The target is an anti-sigma factor antagonist from Micromonosporaceae, and the sequence used here may be a single domain of the protein.

Target sequence: MRIVRLDDGPVTRLQLAGELDLDTGDEFEEQVARVLGDRPGELIVDLGAVTFCDSSGIDVLLAAWETAAKARVGFRVTRATGIVLRSLTVTGVHDLLSGSDREPADGRA

The binding site is mostly helical, with some adjoining loop and strand, and mixes nonpolar side chains with charged ones. The binder is a nanobody of 115 residues.

Starting nanobody: QLQLVESGGGLVQAGGSMRLSCAASRNDNIAFMGWHRQAPGKQRELVAKIYGNYPMYADSVKGRFTISRDNTKNTVYLQMNSLKVEDTAVYYCAARERYSYDDYWGQGTQVTVSS

This is the structural model for those sequences.
């Protein structure tokens, strides 16, 4: 798997290419930890060149989402297509990870 | 405010089974629900979470515990099989709302596994 980091002001984008699975998940988690150590405003994980994502891949995306939340860093995945989008959608995690309905809670603090 | 109510704890013999339930006061905007546990003298640790229909488990419970969710009742379940003495702990239900960085917690329910 190939990971390209792009920084644009308060936003850091990780562009992933290839397969996100058990063999590549550790590399992704290491890059997320480096990004979060820099305390950006938002981390975007770009899945546009990801061709495969199994349960191990979903695990590390959810872990990244949780770790970013603990660090008070915004998080979203973008540009999932094909089988990857279907995998995220059928498992019920795509809306969570993509931030496509990013409304605040019902006004209760 | 989101409220979580656990039930189902108690005393069980090693090798036995037990099912915990956690009811949420509402169903909308919950990103995940799950279970943590705290044994005497230990830090609280993750047991299982469910994100939508996607379950995750701590390694120590894989193959023995199953988390499930009843979307019609705002309830998550933890089926615990092949219980060991080391599973003895207070079990806490936890949830996070989709747009929140903070978790909500139940009051906890005691599970005691005797040999």
């Amino acid at each position: 798997m190939r990971i390209v980091r792009l920084d644009d002001g308060p936003v850091t984008r990780l562009q992933l290419a290839g397969e996100l699975d058990l063999d590549t998940g550790d590399e992704f988690e290491e890059q997320v930890a480096r990004v979060l150590g820099d305390r950006p405003g938002e981390l975007i994980v770009d899945l546009g060149a990801v061709t495969f994502c199994d349960s191990s891949g979903i695990d590390v995306l959810l872990a990244a989402w949780e770790t970013a939340a603990k660090a008070r860093v915004g998080f979203r995945v973008t540009r999932a297509t094909g089988i990857v989008l279907r995998s995220l959608t059928v498992t019920g995690v795509h809306d969570l990870l993509s931030g496509s309905d990013r409304e605040p809670a019902d006004g209760r603090a | 405010q989101l409220q979580l109510v656990e039930s189902g704890g108690g005393l069980v013999q090693a090798g036995g089974s037990m099912r915990l339930s956690c009811a949420a006061s509402r169903n909308d905007n919950i990103a995940f629900m799950g279970w943590h546990r705290q044994a005497p003298g230990k830090q609280r640790e993750l047991v299982a979470k469910i994100y939508g229909n996607y379950p995750m488990y701590a390694d120590s419970v894989k193959g023995r515990f199953t988390i499930s969710r009843d979307n019609t009742k705002n309830t998550v379940y933890l089926q615990m099989n092949s219980l060991k003495v080391e599973d003895t702990a207070v079990y806490y239900c936890a949830a996070r709302e989709r747009y929140s960085y903070d978790d909500y917690w139940g009051q906890g329910t005691q599970v005691t596994v005797s040999s």

On the target, the site runs roughly from Ser55 to Gly74 and from Val90 to Glu103. Numbering is sequential along each chain and follows no antibody scheme. All structures here are computer models, and every effect on binding is predicted from them rather than measured. Each design makes one mutation in the current lead, the best design so far, which at first is the starting nanobody.

## Design 1: Tyr51Met

Tyr51, in the binder's CDR2, rests against target Leu62, Trp65 and Glu66 and hydrogen bonds to Glu66. Compared with the current lead, the binder carrying Tyr51Met shows a predicted loss of affinity. No reliable pose emerges, so the cause is uncertain, but methionine has neither the ring nor the hydroxyl behind those contacts.

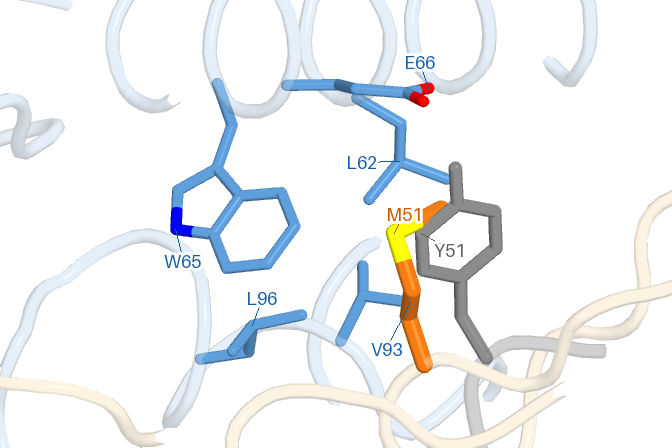
Tyr51Met near target Leu62, Trp65 and Glu66, with the old side chain in gray, the new one in orange and target residues in blue. Only one of the repeated predictions is pictured each time, with dashes for its possible hydrogen bonds; the text follows the consensus of the predictions, so the two can differ.

## Design 2: Tyr54Met

Tyr54, also in CDR2, lies against target Ile58, Leu62, Thr91 and Val93 and hydrogen bonds to Asp59. Modelled against the target, variant Tyr54Met loses affinity, and the complex cannot be placed with confidence. A flexible thioether is probably a poor substitute for a ring that covers a largely nonpolar patch while offering a hydroxyl to a carboxylate.

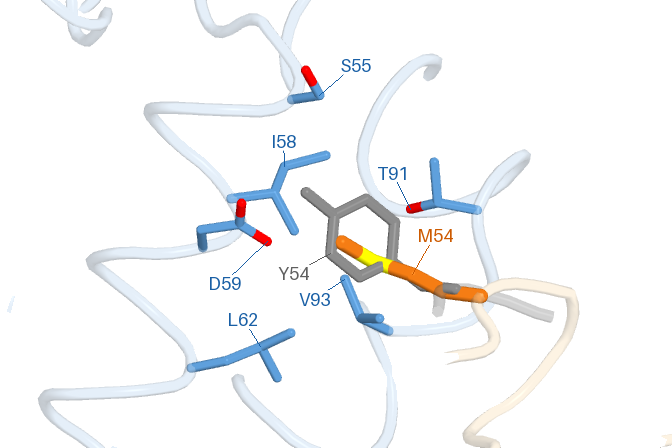
Tyr54Met among target Ile58, Asp59, Leu62, Thr91 and Val93.

## Design 3: Asn53Tyr

Asn53 in CDR2 meets target Thr91 through a hydrogen bond between their backbones. Asn53Tyr pushes predicted binding upward and becomes the current lead. The backbone bond survives, and the new ring also leans on Thr91. The gain likely comes from burying more surface at a spot the main chain already holds in place.

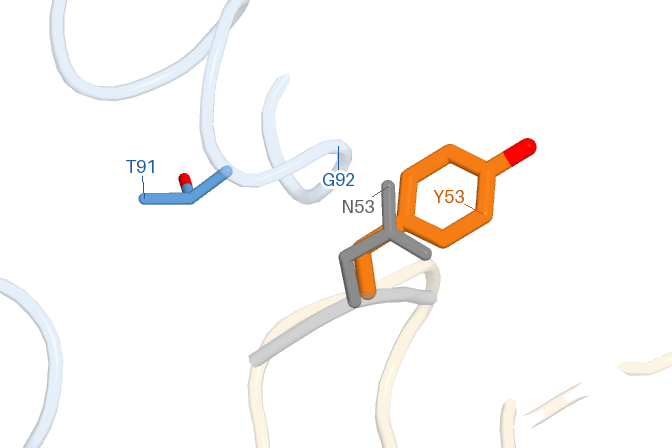
Asn53Tyr beside target Thr91 and Gly92.

## Design 4: Arg96Phe

In the current lead, Arg96 of CDR3 forms a salt bridge with target Glu66. Incorporating Arg96Phe is expected to leave affinity about the same, so arginine stays. The phenylalanine settles against target Trp65, Ala69 and Lys70. Elsewhere, binder Met56 gains contact with target Asp59 and binder Tyr99 hydrogen bonds to the backbone of target Arg102, while binder Tyr51 stops packing against Glu66. The gains and losses plausibly cancel.

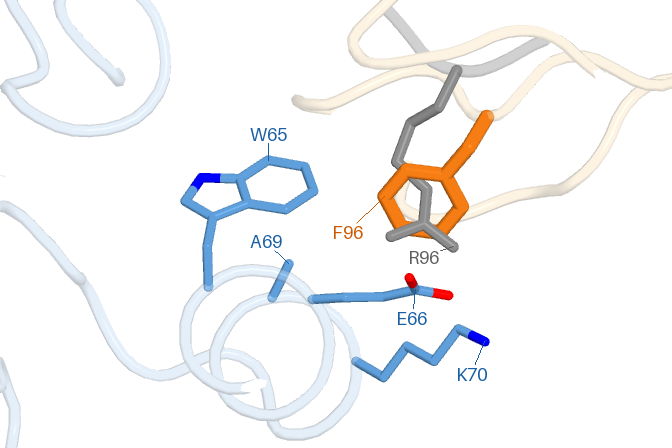
Arg96Phe with target Trp65, Glu66, Ala69 and Lys70.

## Design 5: Tyr101Trp

Tyr101 in CDR3 sits against target Ala69 and Arg72. The Tyr101Trp variant is predicted to be about as good a binder as the current lead and is not kept. Tryptophan touches the same residues, which suggests that this surface accepts a larger aromatic ring without rewarding it.

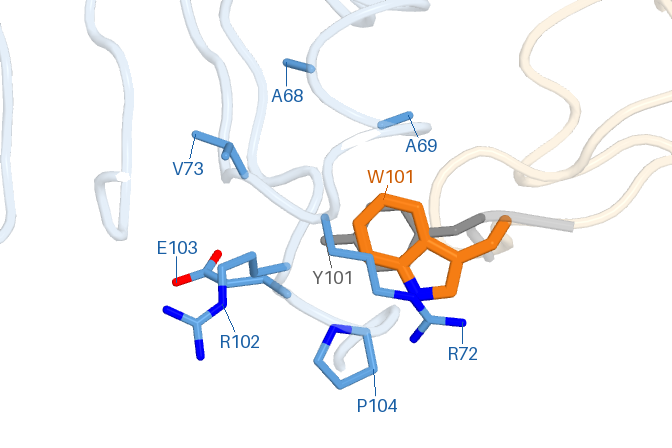
Tyr101Trp near target Ala69, Arg72 and Val73.

## Design 6: Met56Arg

Met56 in CDR2 only grazes target Asp59 and Leu62. When Met56Arg is applied, computed binding persists essentially unchanged, and methionine remains. The arginine lies against Asp59 and forms a salt bridge with it. That pairing may only repay the cost of stripping water from the charges and ordering a long side chain.

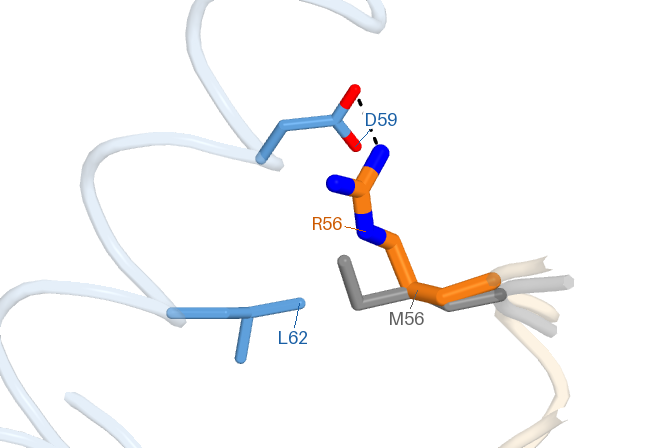
Met56Arg beside target Asp59 and Leu62.

## Design 7: Arg98Met

Arg98 in CDR3 makes only glancing contact with target Asp95 and Leu96 in the current lead. Against that lead, the binder carrying Arg98Met shows a predicted gain in affinity, and the mutation is carried forward with Asn53Tyr. Methionine merely brushes Leu96, so the contacts do not explain the gain. One possibility is that it helps to remove a poorly paired charge from beside a nonpolar residue.

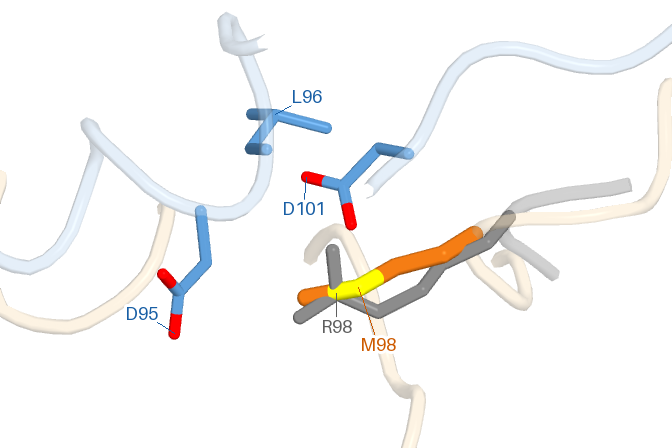
Arg98Met near target Asp95, Leu96 and Asp101.

## Design 8: Tyr51Ile

Binder Tyr51 now touches target Leu96 as well as Leu62, Trp65 and Glu66, and still hydrogen bonds to Glu66. Variant Tyr51Ile returns a large loss in computed affinity, with no dependable pose to inspect. Isoleucine is short and branched, so it presumably cannot span the surface the ring covers, and its side chain offers Glu66 no hydrogen bond.

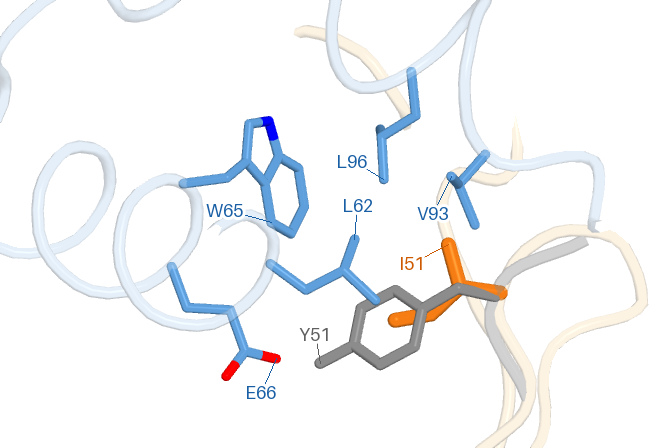
Tyr51Ile among target Leu62, Trp65, Glu66 and Leu96.

## Design 9: Tyr99His

Tyr99 in CDR3 lightly touches target Ser100 and Glu103. Tyr99His moves predicted binding neither up nor down to any real extent and is not adopted. Histidine keeps a faint contact with Ser100, while binder Tyr54 stops packing against target Ser55. Position 99 appears too loosely engaged for this exchange of rings to matter.

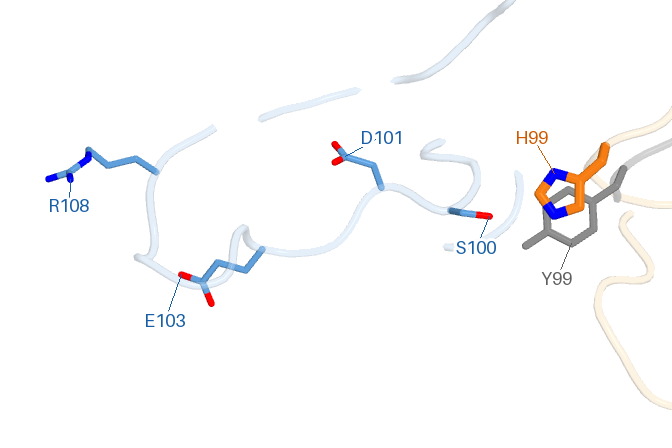
Tyr99His near target Ser100, Asp101 and Glu103.

## Design 10: Tyr53Met

Binder Tyr53 covers target Thr91 and Gly92 alongside its backbone hydrogen bond to Thr91. Incorporating Tyr53Met is predicted to reduce affinity. Methionine retains the backbone bond but loses the packing, much like the original asparagine. Together, the substitutions here suggest that tyrosine's advantage lies in laying a flat ring over this part of the target.

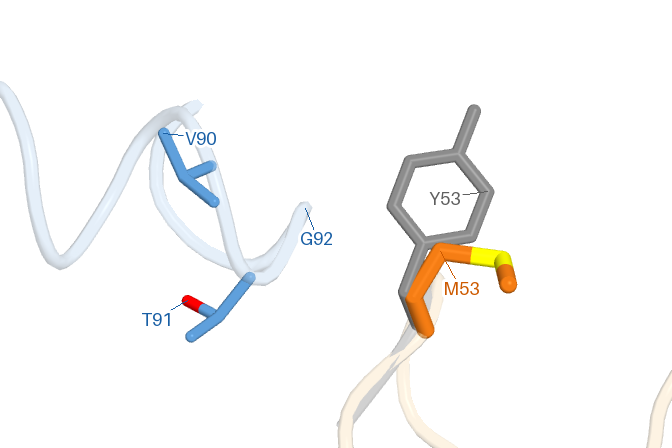
Tyr53Met beside target Val90, Thr91 and Gly92.

## Design 11: Tyr54Met

This mutation now comes in a binder carrying Tyr53 and Met98. Here Tyr54 contacts target Ser55, Ile58, Asp59, Leu62, Thr91 and Val93, with hydrogen bonds to Asp59 and the Ser55 backbone. The Tyr54Met variant is predicted to be a far worse binder than the current lead. Again the pose is unresolved, and the improvements elsewhere do not seem to make this tyrosine dispensable.

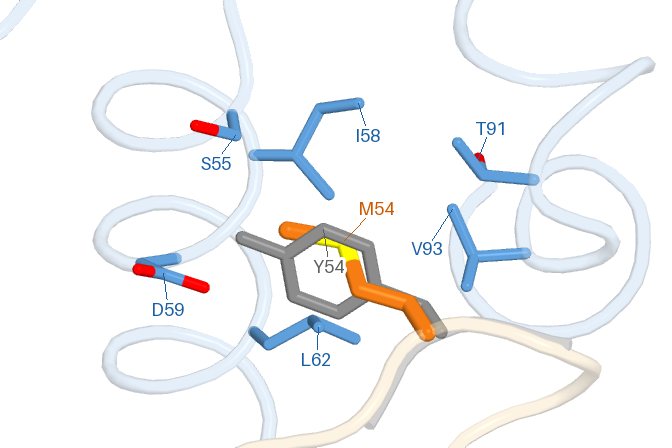
Tyr54Met with target Ser55, Ile58, Asp59, Leu62, Thr91 and Val93.

## Design 12: Tyr101Leu

Binder Tyr101 lies against target Ala69, Arg72 and Ala105. When Tyr101Leu is applied, binding is expected to weaken. Leucine still reaches Ala69 and Arg72 but not Ala105. Since tryptophan is tolerated, a broad aromatic face probably suits this surface better than a smaller aliphatic group does, perhaps because rings pair well with arginine.

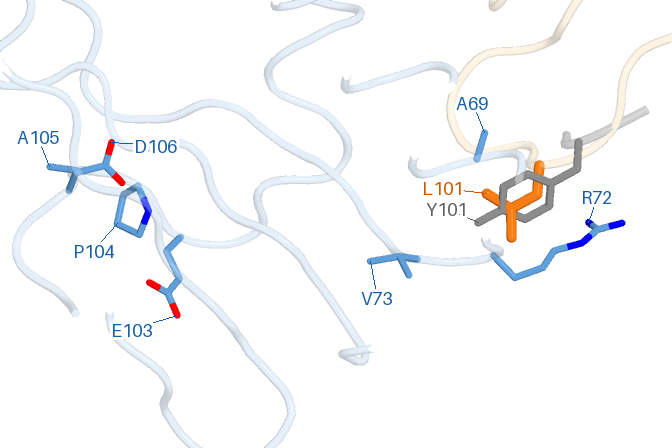
Tyr101Leu near target Ala69, Arg72, Val73 and Ala105.

## Design 13: Phe32Met

Phe32 in CDR1 presses against target Trp65. Compared with the current lead, the binder carrying Phe32Met shows a large predicted gain in affinity, so Met32 joins Tyr53 and Met98 in the new lead. Methionine also contacts Trp65. Meanwhile, binder Tyr101 gains contact with target Val73, and binder Tyr54 loses its packing against target Ser55. These small shifts do not clearly account for so large a gain. A flexible side chain may fit the tryptophan more closely and let neighbouring loops settle.

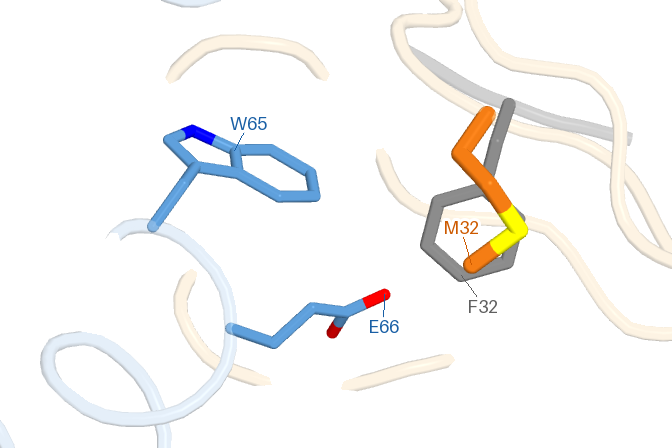
Phe32Met beside target Trp65 and Glu66.

## Design 14: Tyr51Phe

This mutation removes only the hydroxyl from binder Tyr51, which hydrogen bonds to target Glu66 while its ring meets Leu62, Trp65, Glu66 and Leu96. Modelled against the target, variant Tyr51Phe suffers a large loss in affinity. The ring keeps all its partners, but the hydrogen bond is gone. So are the salt bridge from binder Arg96 to Glu66 and the packing of binder Tyr53 against target Thr91. The hydroxyl likely helps organize the polar contacts around Glu66, a reading that also fits the losses with methionine and isoleucine.

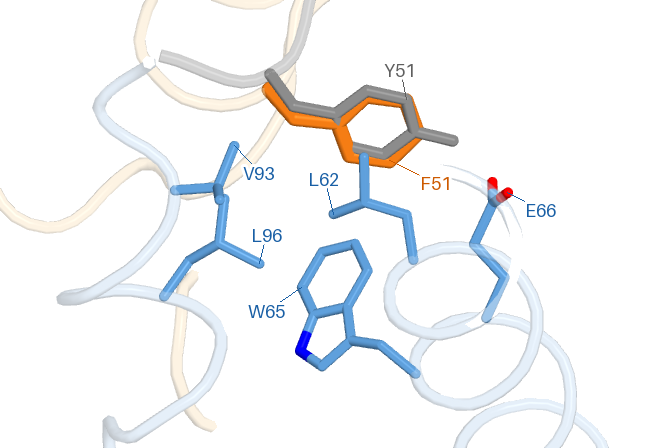
Tyr51Phe among target Leu62, Trp65, Glu66 and Leu96.

## Design 15: Tyr54Ile

Binder Tyr54 nestles against target Ile58, Leu62, Thr91 and Val93. It hydrogen bonds to Asp59 and the Ser55 backbone, and its own backbone bonds to that of Thr91. Tyr54Ile pushes predicted binding downward. Isoleucine keeps only the packing against Thr91 and Val93. Nonpolar character alone seems insufficient where tyrosine supplies both reach and a polar tip.

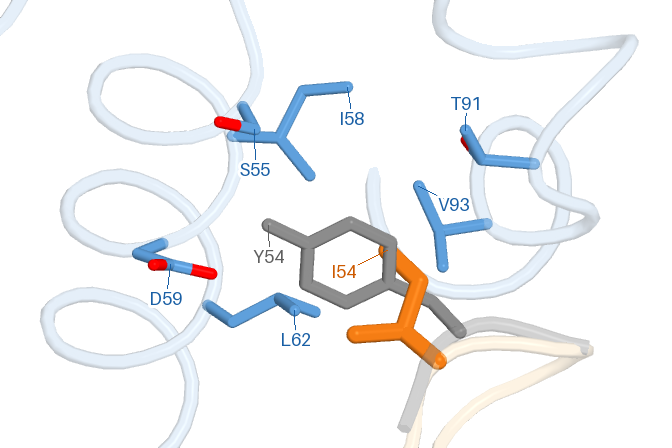
Tyr54Ile with target Ser55, Ile58, Asp59, Leu62, Thr91 and Val93.

## Design 16: Tyr101Glu

Binder Tyr101 now rests on target Ala69, Arg72 and Val73. Incorporating Tyr101Glu is predicted to reduce affinity sharply. Glutamate contacts only Arg72, forming a salt bridge, while binder Asp102 loses its own bridge to that arginine. Binder Tyr53 also loses packing against target Thr91, though binder Tyr54 gains some against Asp59. The new charge apparently displaces an existing partner and gives up the ring's nonpolar contacts in doing so.

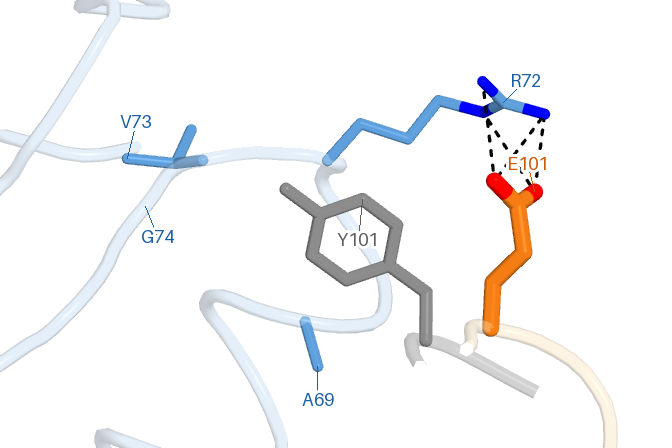
Tyr101Glu near target Ala69, Arg72 and Val73.

## Design 17: Tyr54Ser

Binder Tyr54 stretches across target Ile58, Leu62, Thr91 and Val93 to hydrogen bond with Asp59 and the Ser55 backbone. The Tyr54Ser variant is computed to be a far worse binder than the current lead, and its placement is too uncertain to read contacts from. Serine has a hydroxyl, but is presumably too short to deliver it to the same partners or to fill the nonpolar patch.

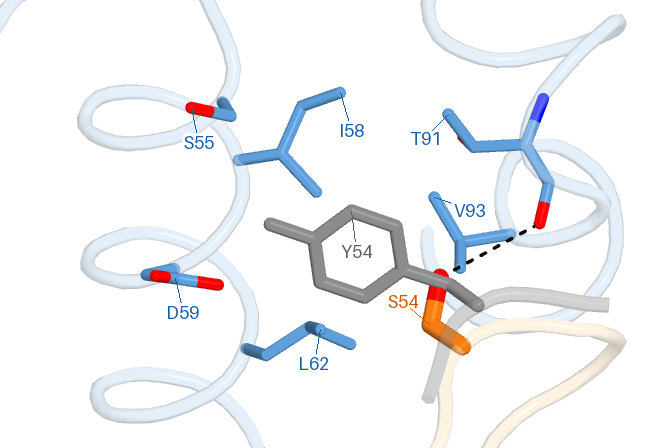
Tyr54Ser among target Ser55, Ile58, Asp59, Leu62 and Val93.

## Design 18: Asp102Lys

Asp102 in CDR3 forms a salt bridge with target Arg72. When Asp102Lys reverses its charge, binding is expected to weaken greatly. Lysine finds no stable partner, and neighbouring binder Tyr101 leaves target Arg72 and Val73 while picking up Trp65. Repulsion from the arginine probably compounds the lost bridge by shifting this part of the loop.

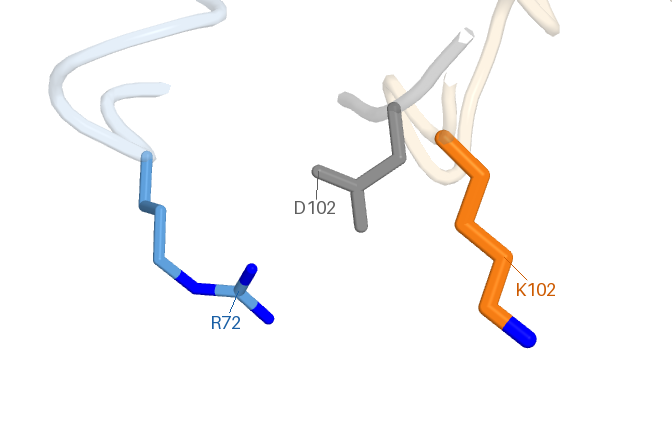
Asp102Lys beside target Arg72.

## Design 19: Tyr101Leu

Leucine replaces binder Tyr101 again, this time with Met32 present and the tyrosine touching target Ala69, Arg72 and Val73. Relative to the current lead, the binder carrying Tyr101Leu shows a predicted loss of affinity. Leucine holds on to Ala69 and Arg72 but misses Val73. The same outcome in both backgrounds supports a preference for an aromatic ring here.

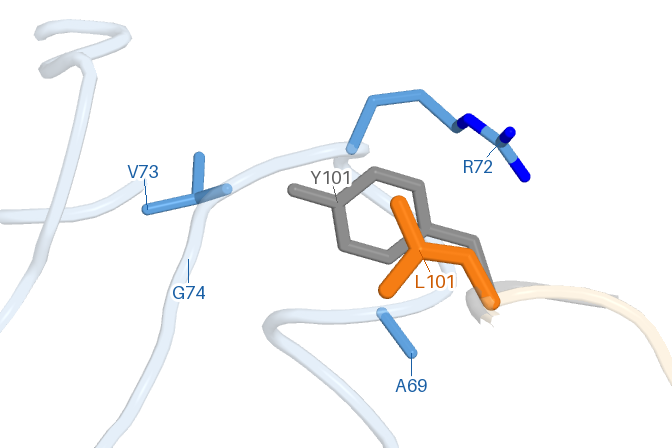
Tyr101Leu with target Ala69, Arg72, Val73 and Gly74.

## The final design and what the target favors

The best design overall is design 13, which carries Phe32Met, Asn53Tyr and Arg98Met. It is predicted to bind far better than the starting nanobody, and its interface is modelled with confidence.

Final nanobody: QLQLVESGGGLVQAGGSMRLSCAASRNDNIAMMGWHRQAPGKQRELVAKIYGYYPMYADSVKGRFTISRDNTKNTVYLQMNSLKVEDTAVYYCAAREMYSYDDYWGQGTQVTVSS

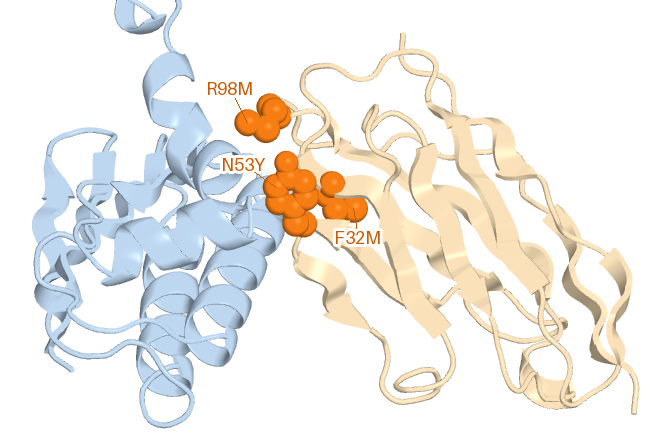
The final complex, with the target in pale blue, the binder in pale orange and the side chains changed by Phe32Met, Asn53Tyr and Arg98Met as orange spheres.

The predictions favor an interface built on the tyrosines of CDR2. Binder Tyr51 covers target Leu62, Trp65 and Leu96 and hydrogen bonds to Glu66, which also pairs with binder Lys49 and Arg96. Binder Tyr54 covers target Ile58, Leu62, Thr91 and Val93 and bonds to Asp59 and the Ser55 backbone. Both positions appear to need a ring with a polar tip, although only at position 51 is the hydroxyl tested alone. At binder position 53, tyrosine over target Thr91 and Gly92 is preferred to asparagine or methionine.

Around this core, the models prefer methionine to phenylalanine at binder position 32, against target Trp65. They also prefer methionine to arginine at position 98, which in the final model lies against target Asp95 and Leu96. Target Arg72 is best served by an aromatic residue at binder position 101 and an acidic one at 102. Binder positions 56, 96 and 99 each tolerate the one substitution tried, without a predicted gain.

The predictions argue against replacing binder Tyr51 or Tyr54, putting leucine or glutamate at position 101, or placing a positive charge at 102. They also give no reason to value a new salt bridge for its own sake, since neither the one to target Asp59 nor the one to Arg72 improves computed binding.